# Reshaping a Nanobody Against a Small Sulfur Carrier Protein

## The target and its polar site

The target is the sulfur carrier subunit of molybdopterin synthase, from Gammaproteobacteria, a small protein that supplies sulfur for building the molybdenum cofactor.

Target sequence: MKANQIHIRFFASLREAVGCAELVQPLSEACQAADLLTMLANRKELAAVDFAERNLLVAINQQLAGWQDWVTPGDEVAFFPPVTGG

The binder is a nanobody, a single antibody domain that usually meets its target through three loops, CDR1, CDR2 and CDR3. Both chains are numbered sequentially from their first residue.

Starting nanobody: QVQLQESGGGLVQAGGSLRLSCAASGTTSTDYSSGWYRQAPGKQREWVAGISSSGRTKYADFVKGRFTISRDNAKNTVFLQMNSLKPEDTAVYYCNRRDRLSFSPEPPWGKGTQVTVSS

Predicted starting complex, target first:
């Protein structure tokens, strides 16, 4: 993948708060998942969303990941809240 | 305070191989991620390869299968095996490391090791 971007997906209550299921984030070089979340939080259209308070999980290319895991241009990254039984 | 020491650089002819090491001290954690970067004179530092805490590896497109990142947690060391080296790989190579629960915006960096590839 050489698109200098990543494809981001949002699920569950986060998707509702963001107001869309997916978006494209420019990315020309690898970063860690935590850095990506910071980049998203800085987007003007997402200013009302408080990512830091939501205890989110992250998946990279459909595999559950940690916040220090590497994201590279061309990846698909999903953010979602923890699943609850309630 | 984690300290990182890169080693294994040197002068090599194009097509040759080098193995870089990134030894860590000041931590006992085996639950970390690490990355290799390089910087040529007059250029910005660029990411080369990364290994996650779970062992998953990723590489920059320019690597094209020539480099392999790995780690040995018993030795608290991360490696970069570099094969099929090209003159454009000439740079100072740096490692960094971030323990899984750390969220520091400035992870520790080593001092770097010079790799010079002659044509």
């Amino acid at each position: 993948m050489k698109a200098n971007q990543i494809h981001i997906r949002f699920f569950a209550s986060l998707r509702e708060a963001v107001g869309c299921a997916e978006l494209v984030q420019p990315l020309s070089e690898a970063c860690q998942a935590a850095d990506l979340l910071t980049m998203l939080a800085n987007r003007k259209e997402l200013a009302a969303v408080d990512f830091a308070e939501r205890n989110l999980l992250v998946a990279i290319n459909q595999q559950l990941a940690g916040w220090q895991d590497w994201v590279t241009p061309g990846d698909e990254v999903a953010f979602f809240p923890p699943v609850t039984g309630g | 305070q984690v300290q990182l020491q890169e080693s294994g650089g040197g002068l090599v002819q194009a097509g040759g191989s080098l193995r870089l090491s990134c030894a860590a001290s000041g931590t006992t954690s085996t639950d970390y991620s690490s990355g290799w970067y390089r910087q040529a004179p007059g250029k910005q530092r660029e990411w080369v390869a990364g290994i996650s805490s779970s062992g998953r590896t990723k590489y920059a497109d320019f690597v094209k299968g020539r480099f392999t990142i790995s780690r040995d947690n018993a030795k608290n060391t991360v490696f970069l095996q570099m094969n099929s080296l090209k003159p454009e790989d000439t740079a100072v190579y740096y490692c960094n490391r971030r323990d899984r629960l750390s969220f520091s915006p400035e992870p520790p960096w080593g001092k770097g090791t010079q790799v010079t590839v002659s044509s």

The structures and the effects on binding described here are all computed; they are plausible, but no experiment has checked them.

The site lies mostly on loops of the target. It offers the polar side chains of Gln32 and Gln68, the acids Asp69 and Asp75, and the broad aromatic face of Trp70, with Thr72 close by. In the starting model, the binder's Ser33 and Arg98 hydrogen-bonded to the target's Gln32, and Ser33 also lay against Gln68. The binder's Arg56 and Lys58 formed salt bridges with Asp69 and Asp75, respectively. Its framework residue Trp47 covered the target's Glu29, Ala30, Trp70 and Thr72, while Phe103 touched Ala34.

## CDR2 above Gln68 and Asp69

Trial 1 made the mutation S53N in CDR2, and it was predicted to improve binding by a large margin. Ser53 had no lasting contact with the target, whereas Asn53 rested against the target's Gln68. Nearby, the binder's Ser33 gained hydrogen bonds to Gln68 and the backbone of Ile51 gained one to Trp70, although Phe103 lost Ala34. A likely reason is that the longer, polar asparagine could reach a polar partner that serine could not. S53N became part of the best design so far.

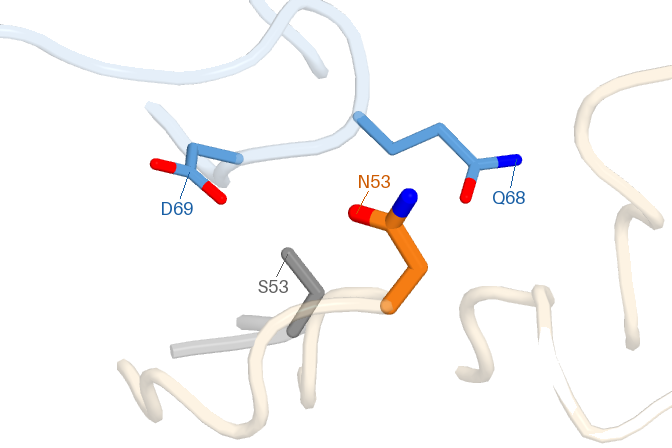
Close-up of S53N, with the old side chain in gray, the new one in orange, and the target's Gln68 and Asp69 in blue. These views use one predicted model apiece and draw its polar contacts as dashes; only those that persist from model to model count as bonds in the text.

Trial 2 combined S52T in CDR2 with D99L in CDR3, and the pair was far inferior by the score to the best design so far. Ser52 had hydrogen-bonded to the target's Asp69; Thr52 still touched Asp69, and Gln68 as well, but without that bond. Asp99 had only grazed Gln68, and Leu99 made no lasting contact. Hydrogen bonds from the binder's Ser33, Ile51 and Arg56 also disappeared. Losing polar contacts on a polar surface probably hurt, but the trial could not say which mutation was responsible. Neither was kept.

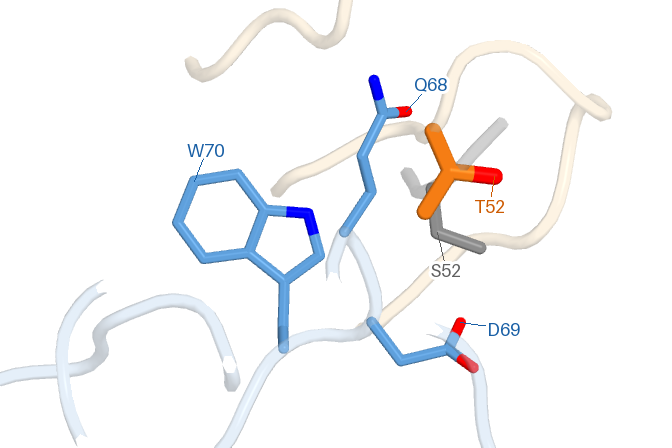
Close-up of S52T, with the target's Gln68, Asp69 and Trp70.

## CDR1 beside Trp70 and Gln68

Trial 3 paired Y32H with G35S, both in CDR1, and computed binding went down plainly. At position 32, histidine sat at the edge of the target's Gln68 much as tyrosine had. Ser35 rested on the target's Trp70, which Gly35 had only skimmed. Asn53 gained a hydrogen bond to Gln68, but Ser33 lost both of its own to that residue, and Ile51 lost its backbone bond to Trp70. The added contact with Trp70 apparently did not make up for these losses. The pair was dropped, its two effects still entangled.

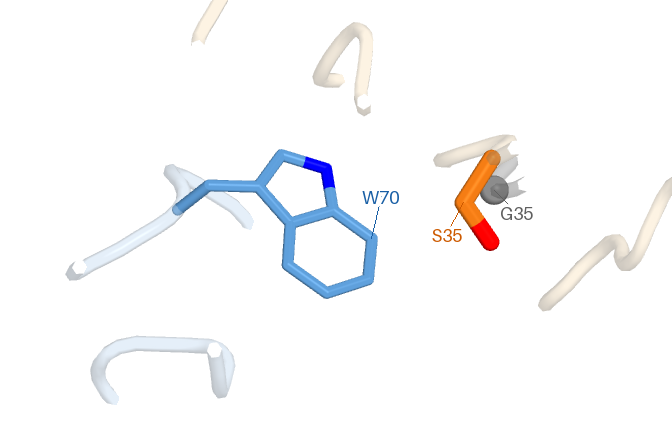
Close-up of G35S, with the target's Trp70.

Trial 4 made G35I alone, and the modelled interaction got much weaker than in the best design so far. Ile35 did pack against the target's Trp70, and Ser33 and Ser34 found new contacts there. Yet the binder's Trp47 lost its own packing on Trp70, and Ser33 lost its hydrogen bonds to Gln68. It may be that a bulky side chain in glycine's place disturbed the neighbors that already held this surface. Glycine stayed.

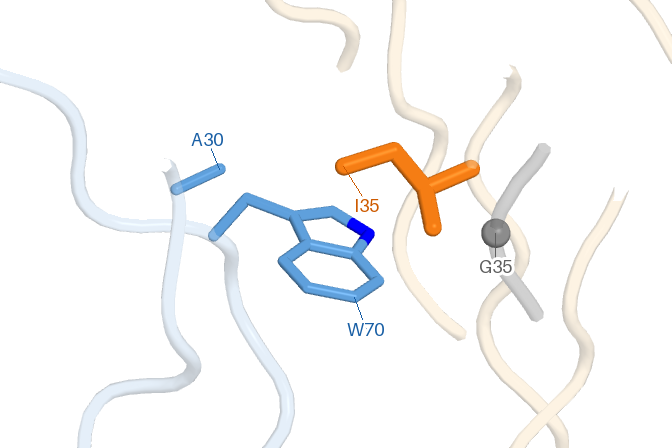
Close-up of G35I, with the target's Ala30 and Trp70.

Trial 5 made S33P, which was predicted to impair binding severely. Ser33 had hydrogen-bonded to the target's Gln32 and Gln68, through its side chain and also its backbone. Pro33 still lay against both glutamines but bonded to neither. In CDR3, Arg98 lost its hydrogen bonds to the same two residues, and Arg100 came away from Gln68. The simplest inference is that proline, with no polar side chain, could not satisfy these polar partners. Ser33 was retained.

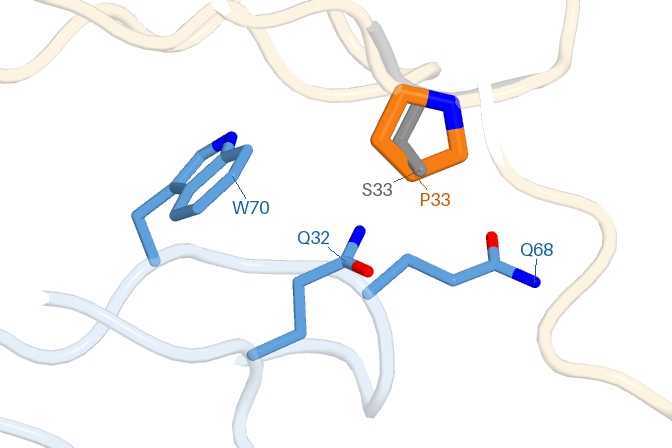
Close-up of S33P, with the target's Gln32, Gln68 and Trp70.

Trial 6 made Y32M, and the variant was inferior by the score, though not drastically so. Both Tyr32 and Met32 only brushed the target's Gln68, so the direct contact hardly changed. The differences lay nearby: Ser33 lost its hydrogen bonds to Gln68 and Ile51 its backbone bond to Trp70, while Asn53 gained a bond to Gln68. Tyr32 may therefore matter more for supporting its neighbors than for touching the target. The best design so far kept its tyrosine.

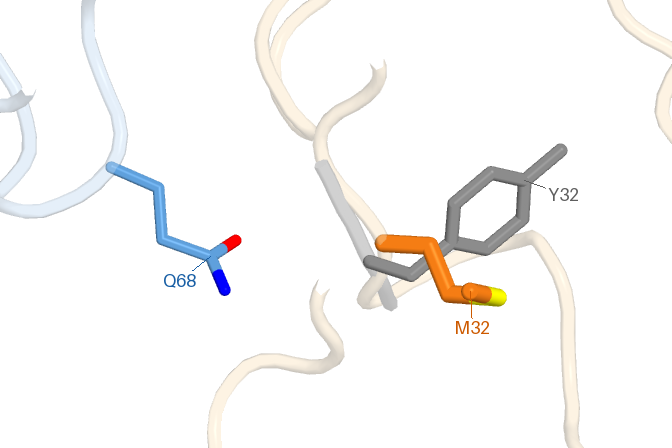
Close-up of Y32M, with the target's Gln68.

## CDR2 from Trp70 to Asp75

Trial 7 joined I51V and K58R in CDR2, and the pair was predicted to improve binding plainly. Val51 kept the backbone hydrogen bond to the target's Trp70 that Ile51 had made. Arg58 preserved everything Lys58 had done, namely the salt bridge with Asp75, the hydrogen bond to the backbone of Trp70 and the packing on Trp70 and Thr72, and it added a hydrogen bond to Thr72. Asn53 also gained a bond to Gln68, while the backbone of Ser33 lost one. Arginine keeps lysine's positive charge and can form more hydrogen bonds, which may explain part of the gain, but the two mutations were not separated. Both were carried forward.

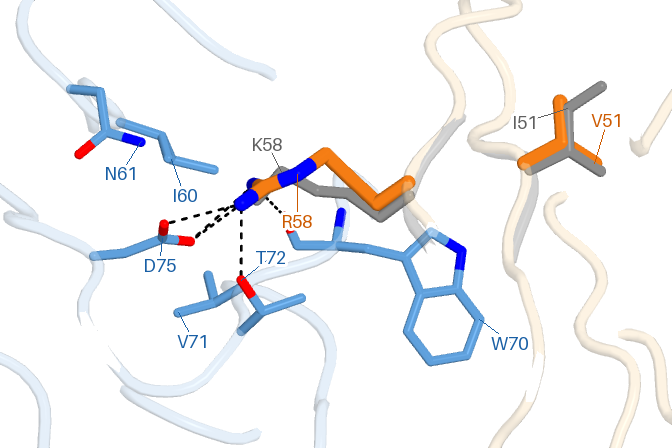
Close-up of K58R and I51V, with the target's Ile60, Asn61, Trp70, Val71, Thr72 and Asp75.

Trial 8 made G50S, and computed binding fell sharply against the new best design so far. Gly50 had sat at the margin of the target's Trp70. With Ser50 the model gave no placement of the binder that could be trusted, so its contacts cannot be read. One possibility is that even a small side chain was too much at this spot. Gly50 was restored.

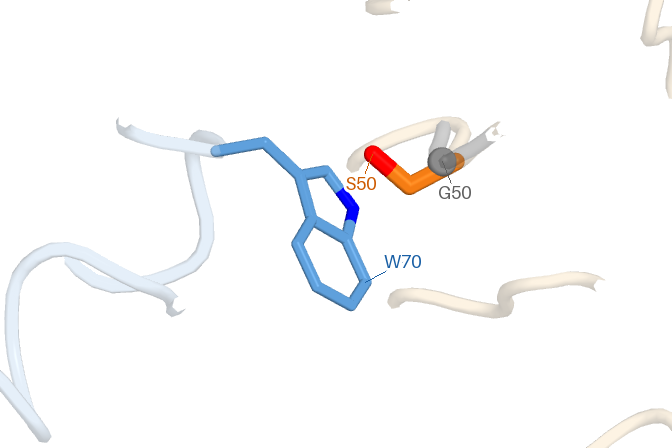
Close-up of G50S laid onto the earlier design's pose, with the target's Trp70.

Trial 9 made S52R, which was far inferior by the score. Ser52 had hydrogen-bonded to the target's Asp69 and packed on it. A positive charge facing an acid sounds promising, but the model again settled on no reliable arrangement. Arginine is much larger than serine, and the binder's Arg56 already paired with Asp69, so size may have outweighed charge. The best design so far stood unchanged.

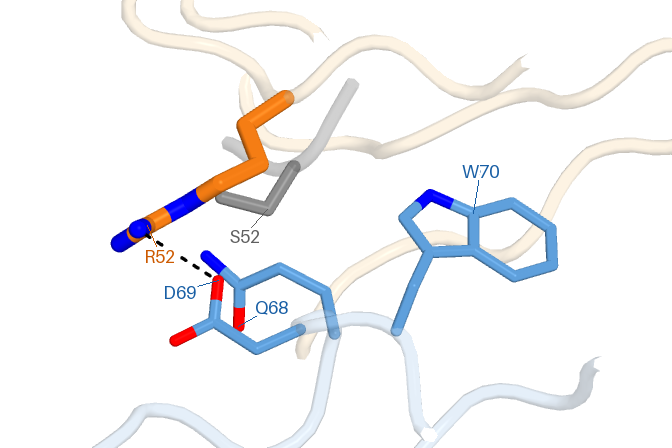
Close-up of S52R, with the target's Gln68, Asp69 and Trp70.

Trial 10 combined S33L in CDR1 with R56T in CDR2, and the modelled interaction became much weaker. Ser33 had hydrogen-bonded to the target's Gln32 and Gln68, and Arg56 had formed a salt bridge with Asp69. Leucine cannot hydrogen-bond through its side chain and threonine carries no charge, so both changes probably removed something useful. With no dependable pose for the variant, and no way to divide the blame, that remains an inference. Neither mutation was kept.

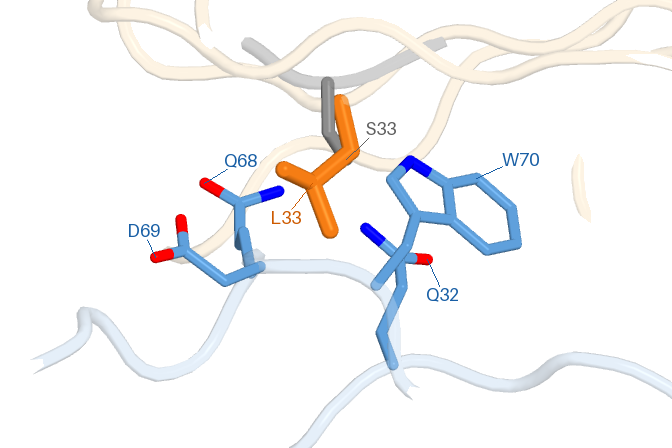
Close-up of S33L laid onto the earlier design's pose, with the target's Gln32, Gln68, Asp69 and Trp70.

## The edges of CDR1 and CDR3

Trial 11 put Y32S and S34G together in CDR1, and the result was predicted to impair binding, by a plain margin. Tyr32's light touch on the target's Gln68 vanished with Ser32, while position 34 stayed at the fringe of Trp70 whether serine or glycine was there. The binder's Arg100 also lost its packing on Gln68. Replacing a large aromatic ring with a small serine may have loosened this corner, though the share due to S34G is unknown. The pair was set aside.

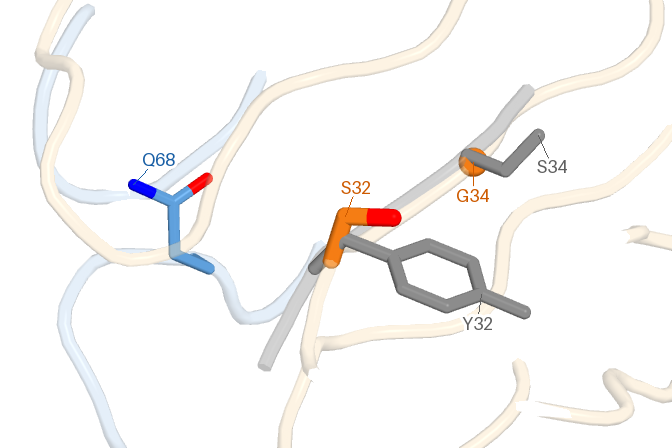
Close-up of S34G and Y32S, with the target's Gln68.

Trial 12 made D99Y in CDR3, and computed binding went down plainly. Asp99 and Tyr99 alike made only marginal contact with the target's Gln68. Elsewhere the bonds were reshuffled: Ser34 gained a backbone bond to Trp70 and Ser54 a bond to Asp69, while Ser33 lost its bond to Gln68 and Trp47 lost its contacts with Glu29. The contacts at position 99 itself do not explain the decline. Asp99 remained.

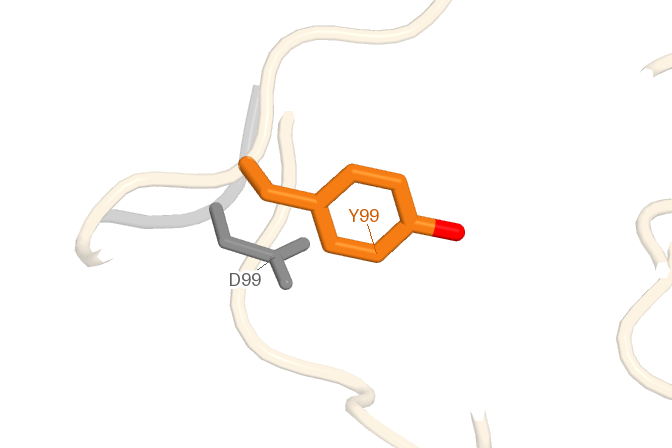
Close-up of D99Y, where no target residue is close enough to be drawn.

Trial 13 made S34M, a change that was far inferior by the score to the best design so far. Methionine came no closer to the target's Trp70 than serine had. Ser54 gained a hydrogen bond to Asp69, but Ser33 lost its bond to Gln68, the backbone of Trp47 its bond to Glu29, and Arg100 its packing on Gln68. The larger, greasier side chain possibly upset its surroundings without earning a contact of its own. Ser34 was kept.

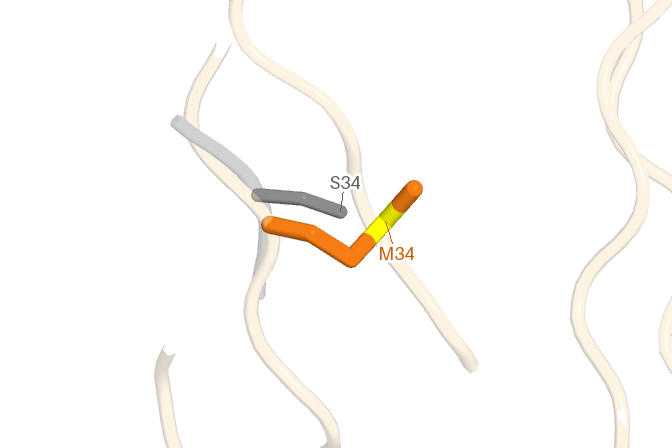
Close-up of S34M, where no target residue is close enough to be drawn.

## Ser52 and its neighbors in CDR2

Trial 14 made S52T by itself, and it was predicted to impair binding severely. Thr52 packed on the target's Gln68 and Asp69 but lost serine's hydrogen bond to Asp69. Ser33 and the side chain of Asn53 also lost bonds to Gln68, and the backbone of Val51 lost its bond to Trp70, although the backbone of Asn53 gained one to Gln68. Threonine has a hydroxyl too, so its extra bulk is the likelier culprit. Ser52 stayed in place.

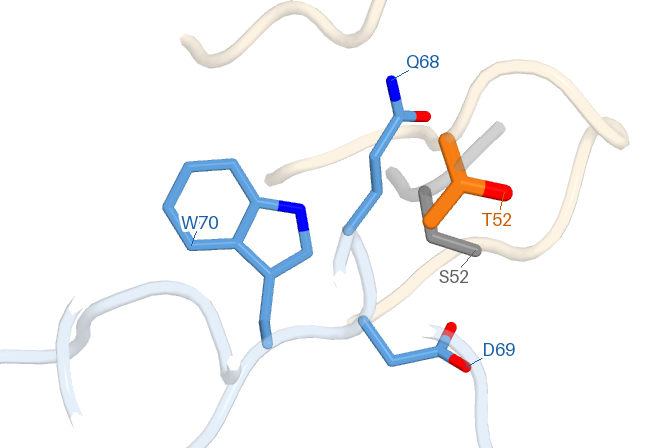
Close-up of S52T, with the target's Gln68, Asp69 and Trp70.

Trial 15 combined S52T with S54T, and once more the modelled interaction got much weaker. Thr52 touched the target's Asp69 without hydrogen-bonding to it, and Thr54 lost the faint contact Ser54 had made with the same residue. Bonds from Ser33 to Gln68 and from the backbone of Val51 to Trp70 were lost as well. S52T alone had already been predicted to be very harmful, so the contribution of S54T cannot be judged. The design carried forward did not change.

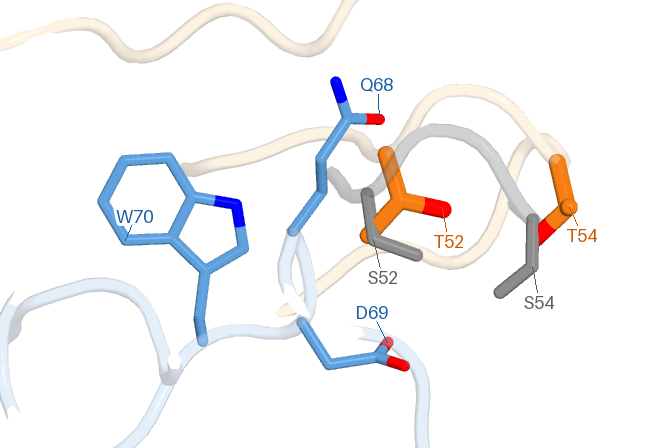
Close-up of S52T and S54T, with the target's Gln68, Asp69 and Trp70.

Trial 16 made G50Y, and computed binding dropped by a large margin. Gly50 had lain at the border of the target's Trp70, and Tyr50 left the model without a credible pose. An aromatic ring might have been expected to suit a tryptophan, but there was probably no room for one here. Gly50 was kept.

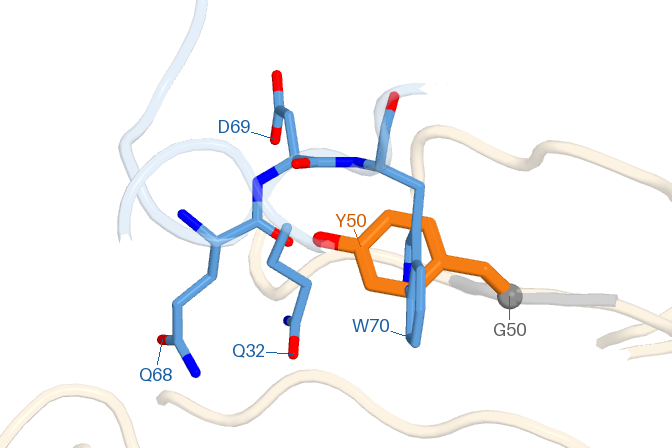
Close-up of G50Y laid onto the earlier design's pose, with the target's Gln32, Gln68, Asp69 and Trp70.

## The design as a whole

The best design overall was the one from Trial 7, which carries S53N, I51V and K58R. It was predicted to bind far better than the starting nanobody.

Final nanobody: QVQLQESGGGLVQAGGSLRLSCAASGTTSTDYSSGWYRQAPGKQREWVAGVSNSGRTRYADFVKGRFTISRDNAKNTVFLQMNSLKPEDTAVYYCNRRDRLSFSPEPPWGKGTQVTVSS

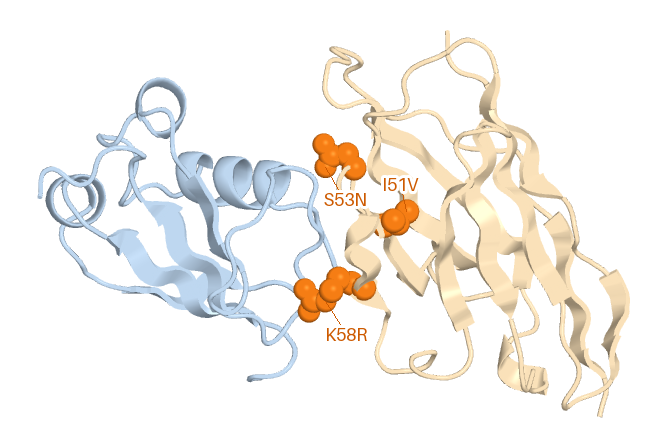
The whole final complex, with the target in pale blue, the binder in pale orange, and the side chains that differ from the start as orange spheres.

## What this target wants from a binder

The predictions favor a polar, closely fitted surface, with CDR2 at its center. At position 53, asparagine is favored over serine as a partner for the target's Gln68. At position 52, small serine is favored beside Asp69: threonine alone and arginine alone were both predicted to be much worse. At position 58, a long, positively charged side chain suits Asp75, Thr72 and the backbone of Trp70. Arginine looks preferable to lysine, though it was tried only together with I51V. Arg56 appears valuable for its salt bridge with Asp69, but it was changed only alongside Ser33.

In CDR1, serine at position 33 is favored for its hydrogen bonds to Gln32 and Gln68; proline alone was predicted to be much worse, and leucine fared badly in a pair. Position 32 seems to want its tyrosine, even though that residue hardly meets the target. The framework's Trp47 covers Trp70 and its surroundings, and in CDR3 Arg98 and Arg100 reach Gln32, Asp35 and Gln68. None of these three was mutated, so their importance is inferred from contacts alone.

The predictions advise most strongly against bulk where the binder is small. Glycine is favored at positions 50 and 35, and serine at position 34 over methionine. Asp99 is also best left alone, for reasons the contacts do not show. The broader lesson is that a new contact, even with Trp70, is expected to help only if the hydrogen bonds and packing around it survive.